# Editing an antibody against urease subunit beta

The target is urease subunit beta from Mycobacterium bovis: MIPGEIFYGSGDIEMNAAALSRLQMRIINAGDRPVQVGSHVHLPQANRALSFDRATAHGYRLDIPAATAVRFEPGIPQIVGLVPLGGRREVPGLTLNPPGRLDR

The starting antibody Fv, numbered sequentially along each chain: VH: QVQLQQSGPRLVRPSQTLSLTCAISGDSVSSRSLVWSWIRQSPSRGLEWLGRTYYRGTWQNDYAVSVKSRITVNPDTSRNQFTLQLNSVTPEDTALYYCARVGNPYLVNAIYAFDYWGQGTLVTVSS VL: QSALTQPASVSGSPGQSITISCTGTSSDPGLLQLVNWYQQHPDKAPKVLLYEASKRPSGVSSRFSGSKSGNTASLTISGLQAEDQADYHCSSDKNFKTWVFGGGTKLTVL

Modelled complex:
Amino acid sequence: MIPGEIFYGSGDIEMNAAALSRLQMRIINAGDRPVQVGSHVHLPQANRALSFDRATAHGYRLDIPAATAVRFEPGIPQIVGLVPLGGRREVPGLTLNPPGRLDR
Amino acid sequence: QVQLQQSGPRLVRPSQTLSLTCAISGDSVSSRSLVWSWIRQSPSRGLEWLGRTYYRGTWQNDYAVSVKSRITVNPDTSRNQFTLQLNSVTPEDTALYYCARVGNPYLVNAIYAFDYWGQGTLVTVSS
Amino acid sequence: QSALTQPASVSGSPGQSITISCTGTSSDPGLLQLVNWYQQHPDKAPKVLLYEASKRPSGVSSRFSGSKSGNTASLTISGLQAEDQADYHCSSDKNFKTWVFGGGTKLTVL
Repeated sequence: MIPGEIFYGSGDIEMNAAALSRLQMRIINAGDRPVQVGSHVHLPQANRALSFDRATAHGYRLDIPAATAVRFEPGIPQIVGLVPLGGRREVPGLTLNPPGRLDR
Repeated sequence: QVQLQQSGPRLVRPSQTLSLTCAISGDSVSSRSLVWSWIRQSPSRGLEWLGRTYYRGTWQNDYAVSVKSRITVNPDTSRNQFTLQLNSVTPEDTALYYCARVGNPYLVNAIYAFDYWGQGTLVTVSS
Repeated sequence: QSALTQPASVSGSPGQSITISCTGTSSDPGLLQLVNWYQQHPDKAPKVLLYEASKRPSGVSSRFSGSKSGNTASLTISGLQAEDQADYHCSSDKNFKTWVFGGGTKLTVL
């Protein structure tokens, strides 16, 4: 219905409408040792010791800067942001997010 | 105005199946934000969590190790209820049984505690 | 027995503060991360007082407070009143899957 949902599409990798969704999720490390999850990991494939809604997290990664990670201490729940895979690895400001798009 | 209303037999013979129903009003049994549990209470064991059912795109169950081989908890979406079936009961299963609601622990704003309880059903297992 | 240990009974006089402990086993260091507290009057279902160690649901008096340190969670009732006479239960989840309850504490208001 709204043609302006993709304001800049020529030549760039366009985000689909589903990729505009961000999620927040609570994760607990059910293991006995710390677990780190890097920025590029497909979240459902993260260490099995982490307990979270893996079905909802399908196609997502942690919403954190490239080359960084989150450390999950045993038994301590954490709230994390999730973002779709593939479209979030580039430096913000010069990537798939031209002026007028959803801010990061 | 969430209410949990329990029903079911109060006397069960040894070796038979204990069956209880928890009718839900003010919520949906299929809500992705909620979890539906059974808990029992006896003088010898105190409060004991038995198991749960919940919907997350598919129906899921978790059961306490102590009853895992004998328990089934099922939703009934058409009647907005969930049930407890406990097979092969013995007098040690005599207890006051409660159904209870819990928030989805993966949701940021959920109350992860038993915040609504049914009225309780005292079930006696005896010959 | 339960993995969560509570004293069997405590007592106090009106206006005093009392504290009820809930201690986990050293073999399960993740226990008590999301501890809950319940009040139960005779012939009534339990009522949640605190969740996540110290959070109060709407409608619960600020006289009830909670804390956790190491392997012990505590419920404190300040300004003790006659209607506080009840059983008090702690509980904790394990890994967002299962739950355990403490043995319960009977509070007597003298």

All structures here are computer models, and the binding effects are predicted from them, not measured.

## Step 1

The starting antibody cannot be placed reliably on the target, so its contacts are unknown. What do heavy Y106->F in CDR-H3 and light N95->L in CDR-L3 do?

Result: Predicted affinity rises, and this design becomes the running best. Heavy F106 lies against target S51, F52 and D53 and forms a backbone-to-backbone hydrogen bond with target R26. Light L95 meets target A30. Less polar side chains may be easier to bury here, though neither edit is tested alone.

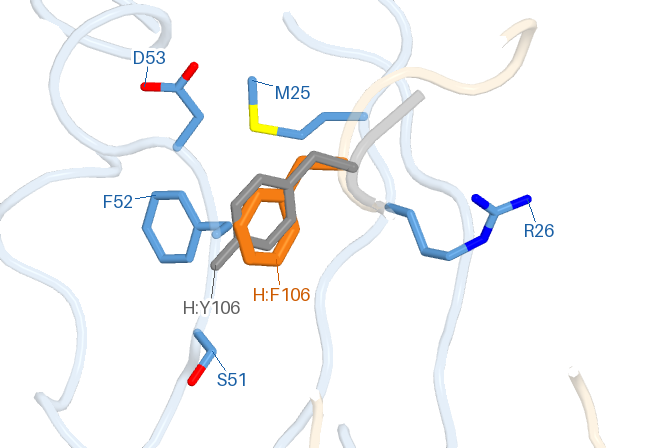
Heavy Y106->F with target R26, S51, F52 and D53, showing the old side chain gray, the new orange and the target blue. Each close-up shows one of several predicted models, with close polar atoms joined by dashes; the text goes by what most predictions agree on, which may be fewer bonds.

## Step 2

Heavy F106 rests on target S51 through D53, and light L95 on target A30. How do the more polar heavy F106->H and light L95->T fare?

Result: The pair is predicted to impair binding and is dropped. The antibody shifts. Heavy H106 keeps the backbone bond and hydrogen-bonds to target S51 but leaves target D53, while light T95 has no stable partner. The added bond may not repay the lost packing.

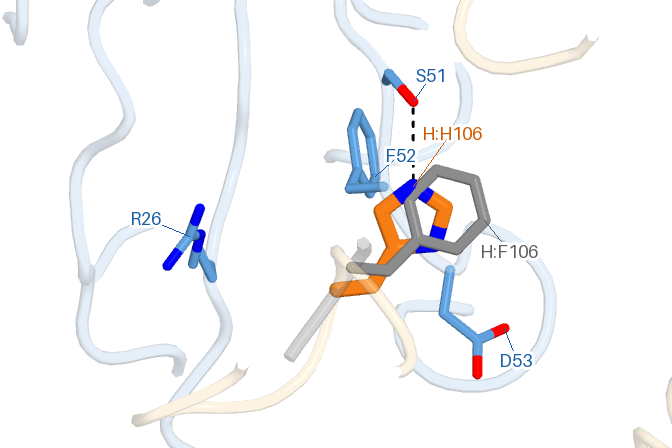
Heavy F106->H with target R26, S51, F52 and D53.

## Step 3

Heavy V108 in CDR-H3 touches target Q24, M25 and I79, and light Q33 in CDR-L1 touches target P77. What follows from heavy V108->P with light Q33->V?

Result: Predicted affinity probably falls, so the running best stands. Light V33 spreads across target G75, I76 and P77, but heavy P108 loses target M25 and light L34 loses target P77. Those losses may outweigh the gains.

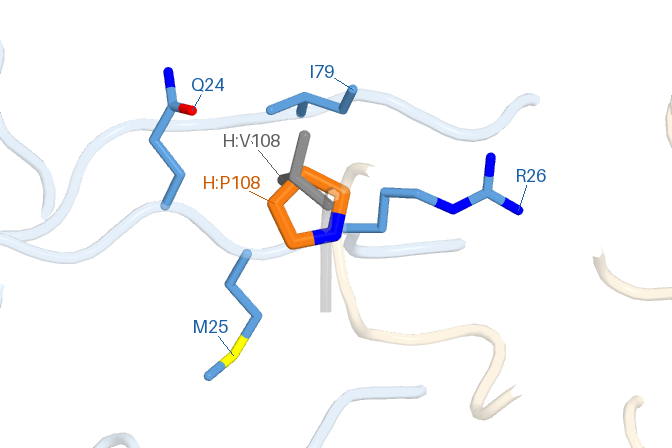
Heavy V108->P with target Q24, M25 and I79.

## Step 4

Heavy R56 in CDR-H2 grazes target D53 and A55, beside the patch under heavy F106. What about heavy R56->K with heavy F106->S?

Result: Predicted affinity falls sharply, and both edits are discarded. No reliable binding mode emerges. Lysine keeps the charge while serine removes a whole ring, making serine the likelier cause.

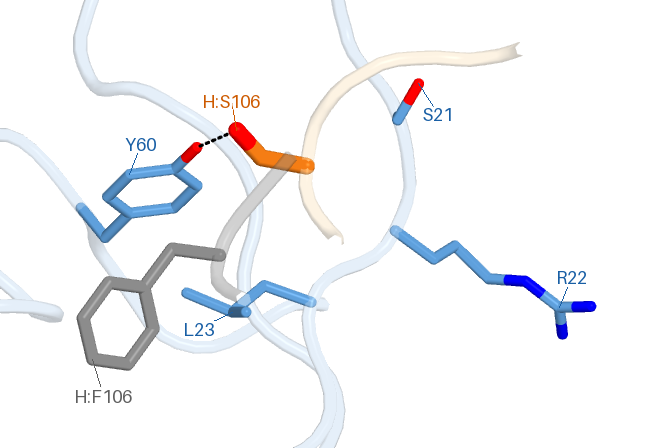
Heavy F106->S, overlaid on the new pose, with target S21, R22, L23 and Y60.

## Step 5

Heavy S30 in CDR-H1 has no lasting contact, whereas light L95 touches target A30. What happens with heavy S30->T and light L95->N?

Result: The pair is predicted to be strongly deleterious and is not kept. The antibody's placement becomes uncertain, perhaps because a polar amide suits this spot less well than leucine.

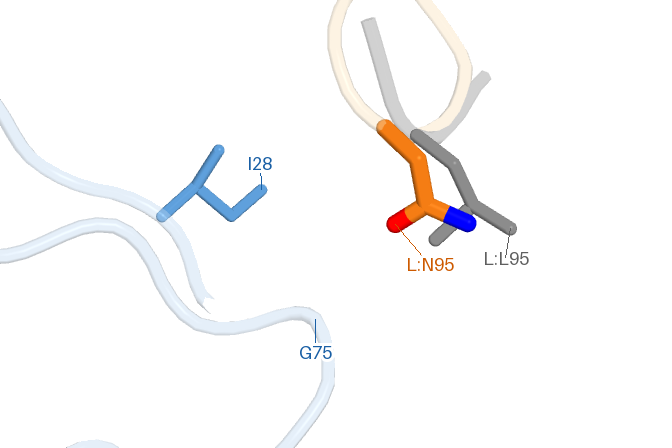
Light L95->N with target I28 and G75.

## Step 6

Suppose light L95->N, at target A30, comes instead with light Q33->A, which shortens a side chain touching target P77. Which way does the prediction go?

Result: Predicted affinity falls, leaving the running best unchanged. There is no dependable pose to inspect, and either edit could remove useful packing.

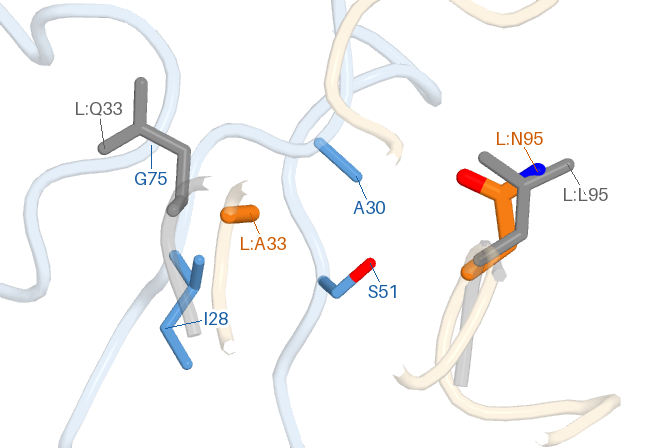
Light L95->N and Q33->A with target I28, A30, S51 and G75.

## Step 7

Heavy A110 in CDR-H3 has no regular target partner. What does the long, positive side chain of heavy A110->R bring?

Result: The edit is predicted to be neutral and is not adopted. Arginine finds no partner either. Elsewhere, heavy R32 gains hydrogen bonds to target S10 and light L95 leaves target A30, changes that may cancel.

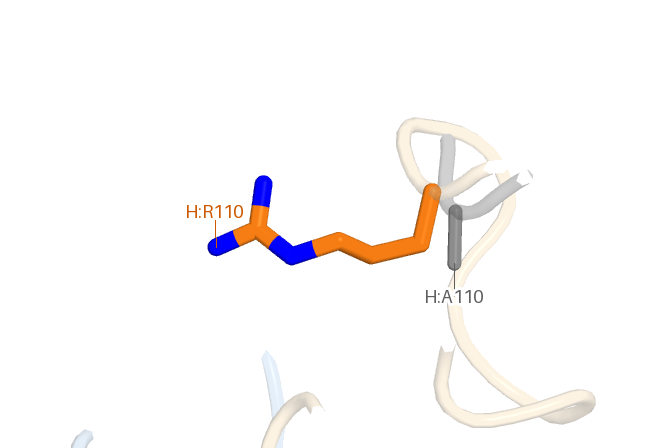
Heavy A110->R, with no target residue close enough to draw.

## Step 8

Heavy V29 in CDR-H1 makes no persistent contact. How does heavy V29->I combine with light L95->N at the target A30 contact?

Result: The combination is predicted to impair binding and is set aside, its pose unresolved. Light N95 now accompanies a decline with three different companions, suggesting that the leucine matters.

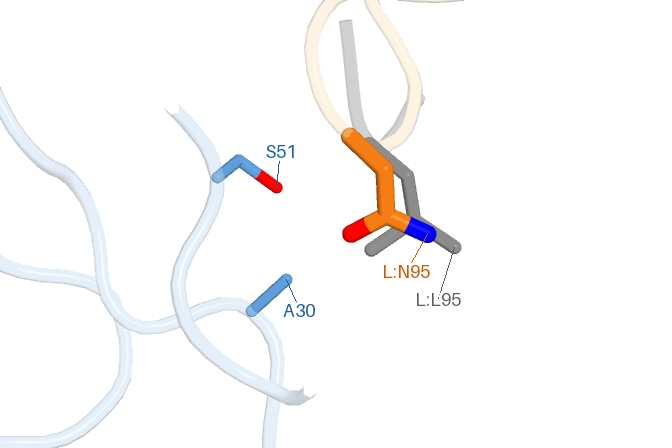
Light L95->N with target A30 and S51.

## Step 9

Heavy Y54 in CDR-H2 does not consistently reach the target. What comes of removing its ring with heavy Y54->S?

Result: Predicted affinity rises slightly, and the edit joins the running best. Serine also stays unengaged. Light F96 picks up target P77, but nothing at the edited site explains the gain.

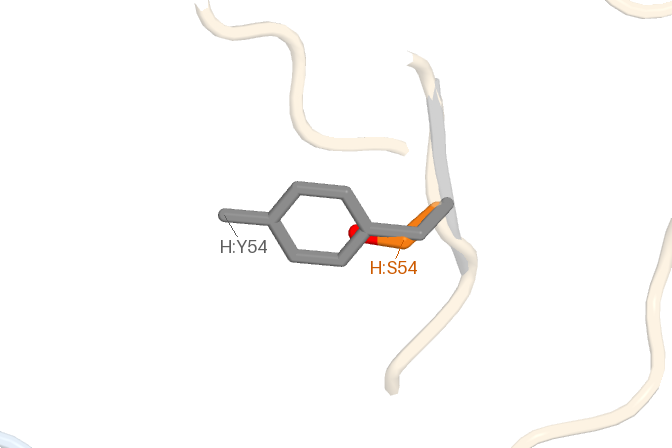
Heavy Y54->S, with no target residue in drawing range.

## Step 10

Heavy V108 sits against target Q24, M25 and I79, while heavy A110 lacks a partner. What do heavy V108->P and A110->R do together?

Result: They are predicted to impair binding severely and are rejected. The complex has no trustworthy arrangement. Possibly this loop cannot accommodate both a stiffer backbone and an added positive charge.

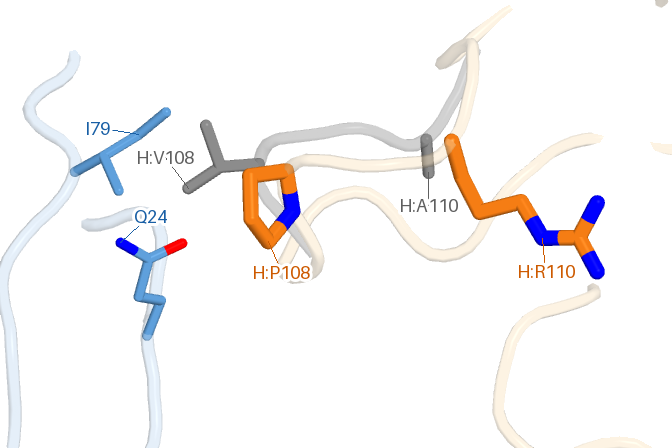
Heavy V108->P and A110->R with target Q24 and I79.

## Step 11

Heavy S33 in CDR-H1 has no stable contact. How does the larger, hydrophobic heavy S33->L perform?

Result: Predicted affinity holds level, and the running best stays. Leucine does not engage the target. New contacts elsewhere, from heavy R32 to target Y8 and heavy N109 to target I2 and P3, bring no evident benefit.

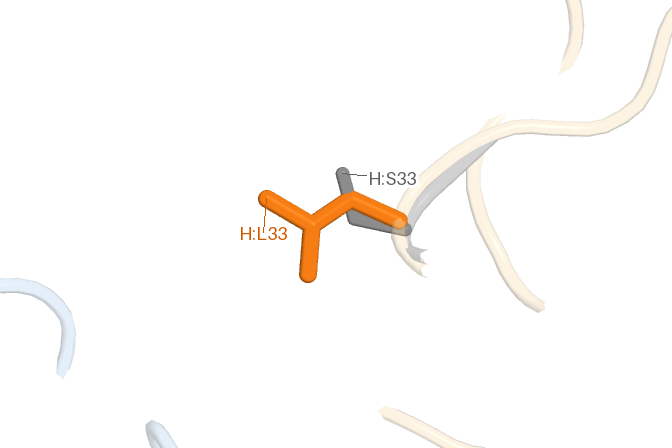
Heavy S33->L, with no target residue near enough to show.

## Step 12

Heavy N109 in CDR-H3 has no firm contact in the running best, while light F96 in CDR-L3 touches target R26, I28 and P77. What is the effect of heavy N109->D with light F96->L?

Result: The pair is predicted to be beneficial and is carried forward. Light L96 retains target R26 and I28, and heavy D109 remains unengaged. Light K55 no longer sits close to target R26, so reduced repulsion between positive charges may help. Neither edit can be credited alone.

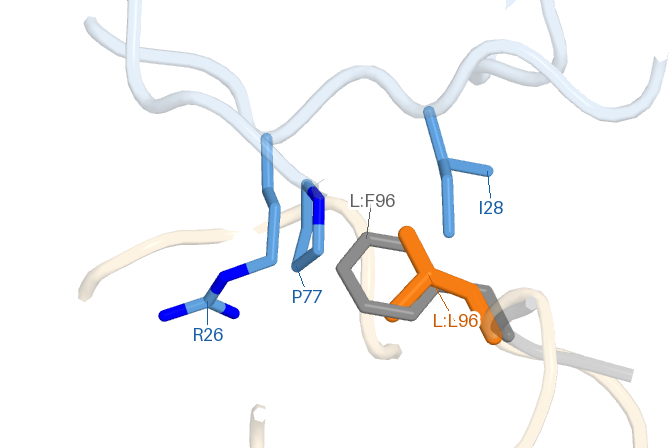
Light F96->L with target R26, I28 and P77.

## Step 13

Neither heavy S28 nor heavy R32 in CDR-H1 holds the target steadily. Do heavy S28->H and R32->Q make a difference?

Result: Predicted affinity is essentially unchanged, and neither is kept. The replacements also lack stable contacts, which probably explains the tolerance.

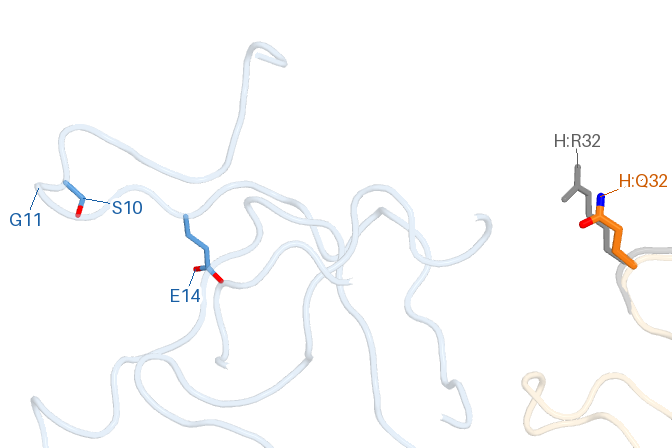
Heavy R32->Q with target S10, G11 and E14.

## Step 14

Heavy S54 has no consistent partner. What if heavy S54->Y restores the original ring?

Result: The reversal is predicted to be neutral, so serine stays. Tyrosine again makes no lasting contact, suggesting that this position matters little despite the slight gain in step 9.

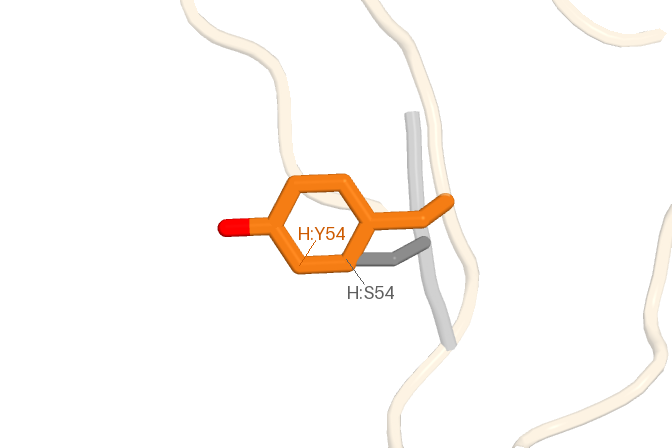
Heavy S54->Y, with no target residue within drawing distance.

## Step 15

Heavy R32 lacks a steady partner, while heavy F106 bonds to the backbone of target R26 and covers target S51 through D53. Where do heavy R32->G and F106->L lead?

Result: Predicted affinity falls steeply, and both are dropped. In a shifted pose, heavy L106 loses the backbone bond and target D53, and heavy V108 leaves target Q24 and M25. Hydrophobicity alone seems insufficient: a flat ring may hold CDR-H3 in place, although the flexible glycine could share the blame.

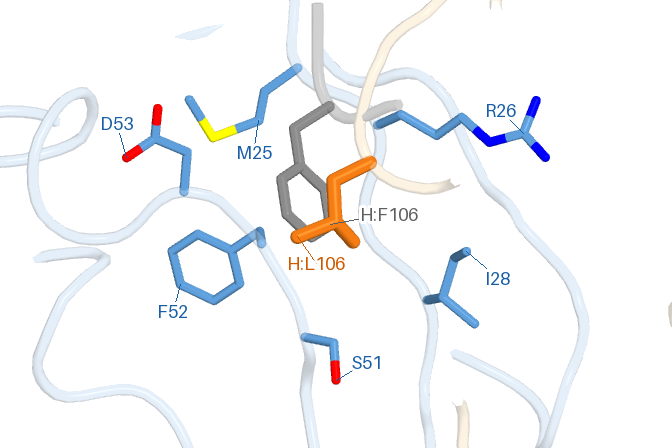
Heavy F106->L with target R26, S51, F52 and D53.

## Step 16

Heavy V108 still touches target Q24, M25 and I79, and heavy A110 is still unengaged. How do heavy V108->P and A110->R fare on the current running best?

Result: This time they are predicted to improve binding, and both are kept. Proline preserves valine's contacts, while arginine has no stable target partner. Only heavy D109 and light L96 distinguish this design from that of step 10. Perhaps the aspartate balances the neighbouring arginine, letting proline stiffen a suitable loop shape, but the contacts do not establish this.

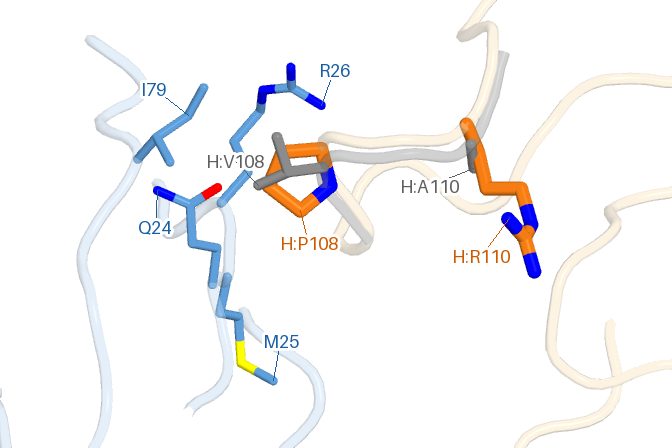
Heavy V108->P and A110->R with target Q24, M25 and I79.

## Step 17

Heavy F106 covers target S51 through D53, and light G30 in CDR-L1 brushes target G75. What happens with heavy F106->Y and light G30->T?

Result: The pair is predicted to be neutral and is not retained. Tyrosine keeps phenylalanine's contacts and adds a hydrogen bond to target S51, so either ring appears to fit. Light T30 has no lasting contact. Light L95 leaves target I28 and A30, so those contacts alone may not explain the apparent preference for leucine.

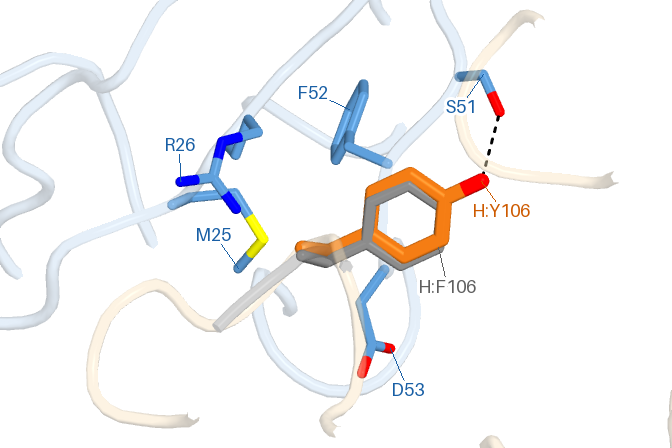
Heavy F106->Y with target R26, S51, F52 and D53.

## What the target asks of a binder

The best design overall comes from step 16: VH: QVQLQQSGPRLVRPSQTLSLTCAISGDSVSSRSLVWSWIRQSPSRGLEWLGRTSYRGTWQNDYAVSVKSRITVNPDTSRNQFTLQLNSVTPEDTALYYCARVGNPFLPDRIYAFDYWGQGTLVTVSS VL: QSALTQPASVSGSPGQSITISCTGTSSDPGLLQLVNWYQQHPDKAPKVLLYEASKRPSGVSSRFSGSKSGNTASLTISGLQAEDQADYHCSSDKLLKTWVFGGGTKLTVL

It carries heavy Y54->S, Y106->F, V108->P, N109->D and A110->R, with light N95->L and F96->L. Its predicted affinity is far above the start's, and its interface is modelled with confidence.

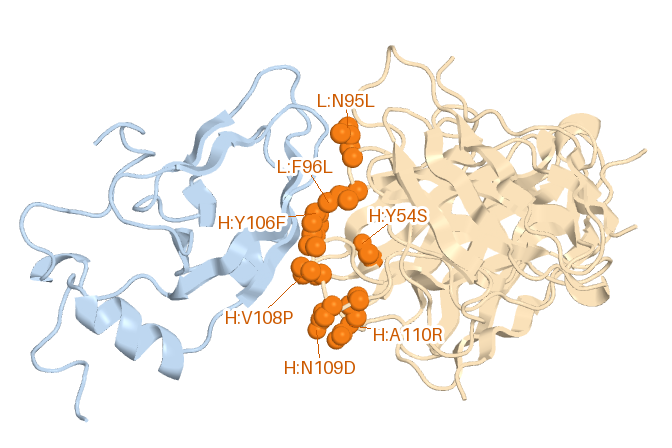
The final complex, with the target pale blue, the binder pale orange and side chains that differ from the start as orange spheres.

The predictions favor an interface built around target R26. The backbones of heavy P105 and F106 hydrogen-bond to it, light E52 forms a salt bridge with it, and light L34 and L96 lie against it.

Around that centre, they favor phenylalanine or tyrosine at heavy 106, over target S51 through D53. Heavy 108 suits a compact nonpolar residue against target Q24, M25 and I79, with proline favored only alongside heavy D109, heavy R110 and light L96. Leucines at light 95 and 96 cover the hydrophobic patch at target I28 and A30, while light Q33 rests on target I76 and P77.

Designs with histidine, serine or leucine at heavy 106, or a small polar residue at light 95, are predicted to bind less well, though each also carries a second edit. Positive charge close to target R26 is probably also best avoided. Edits without direct contacts mostly do little alone, but a pair disfavored in one background can be favored in another.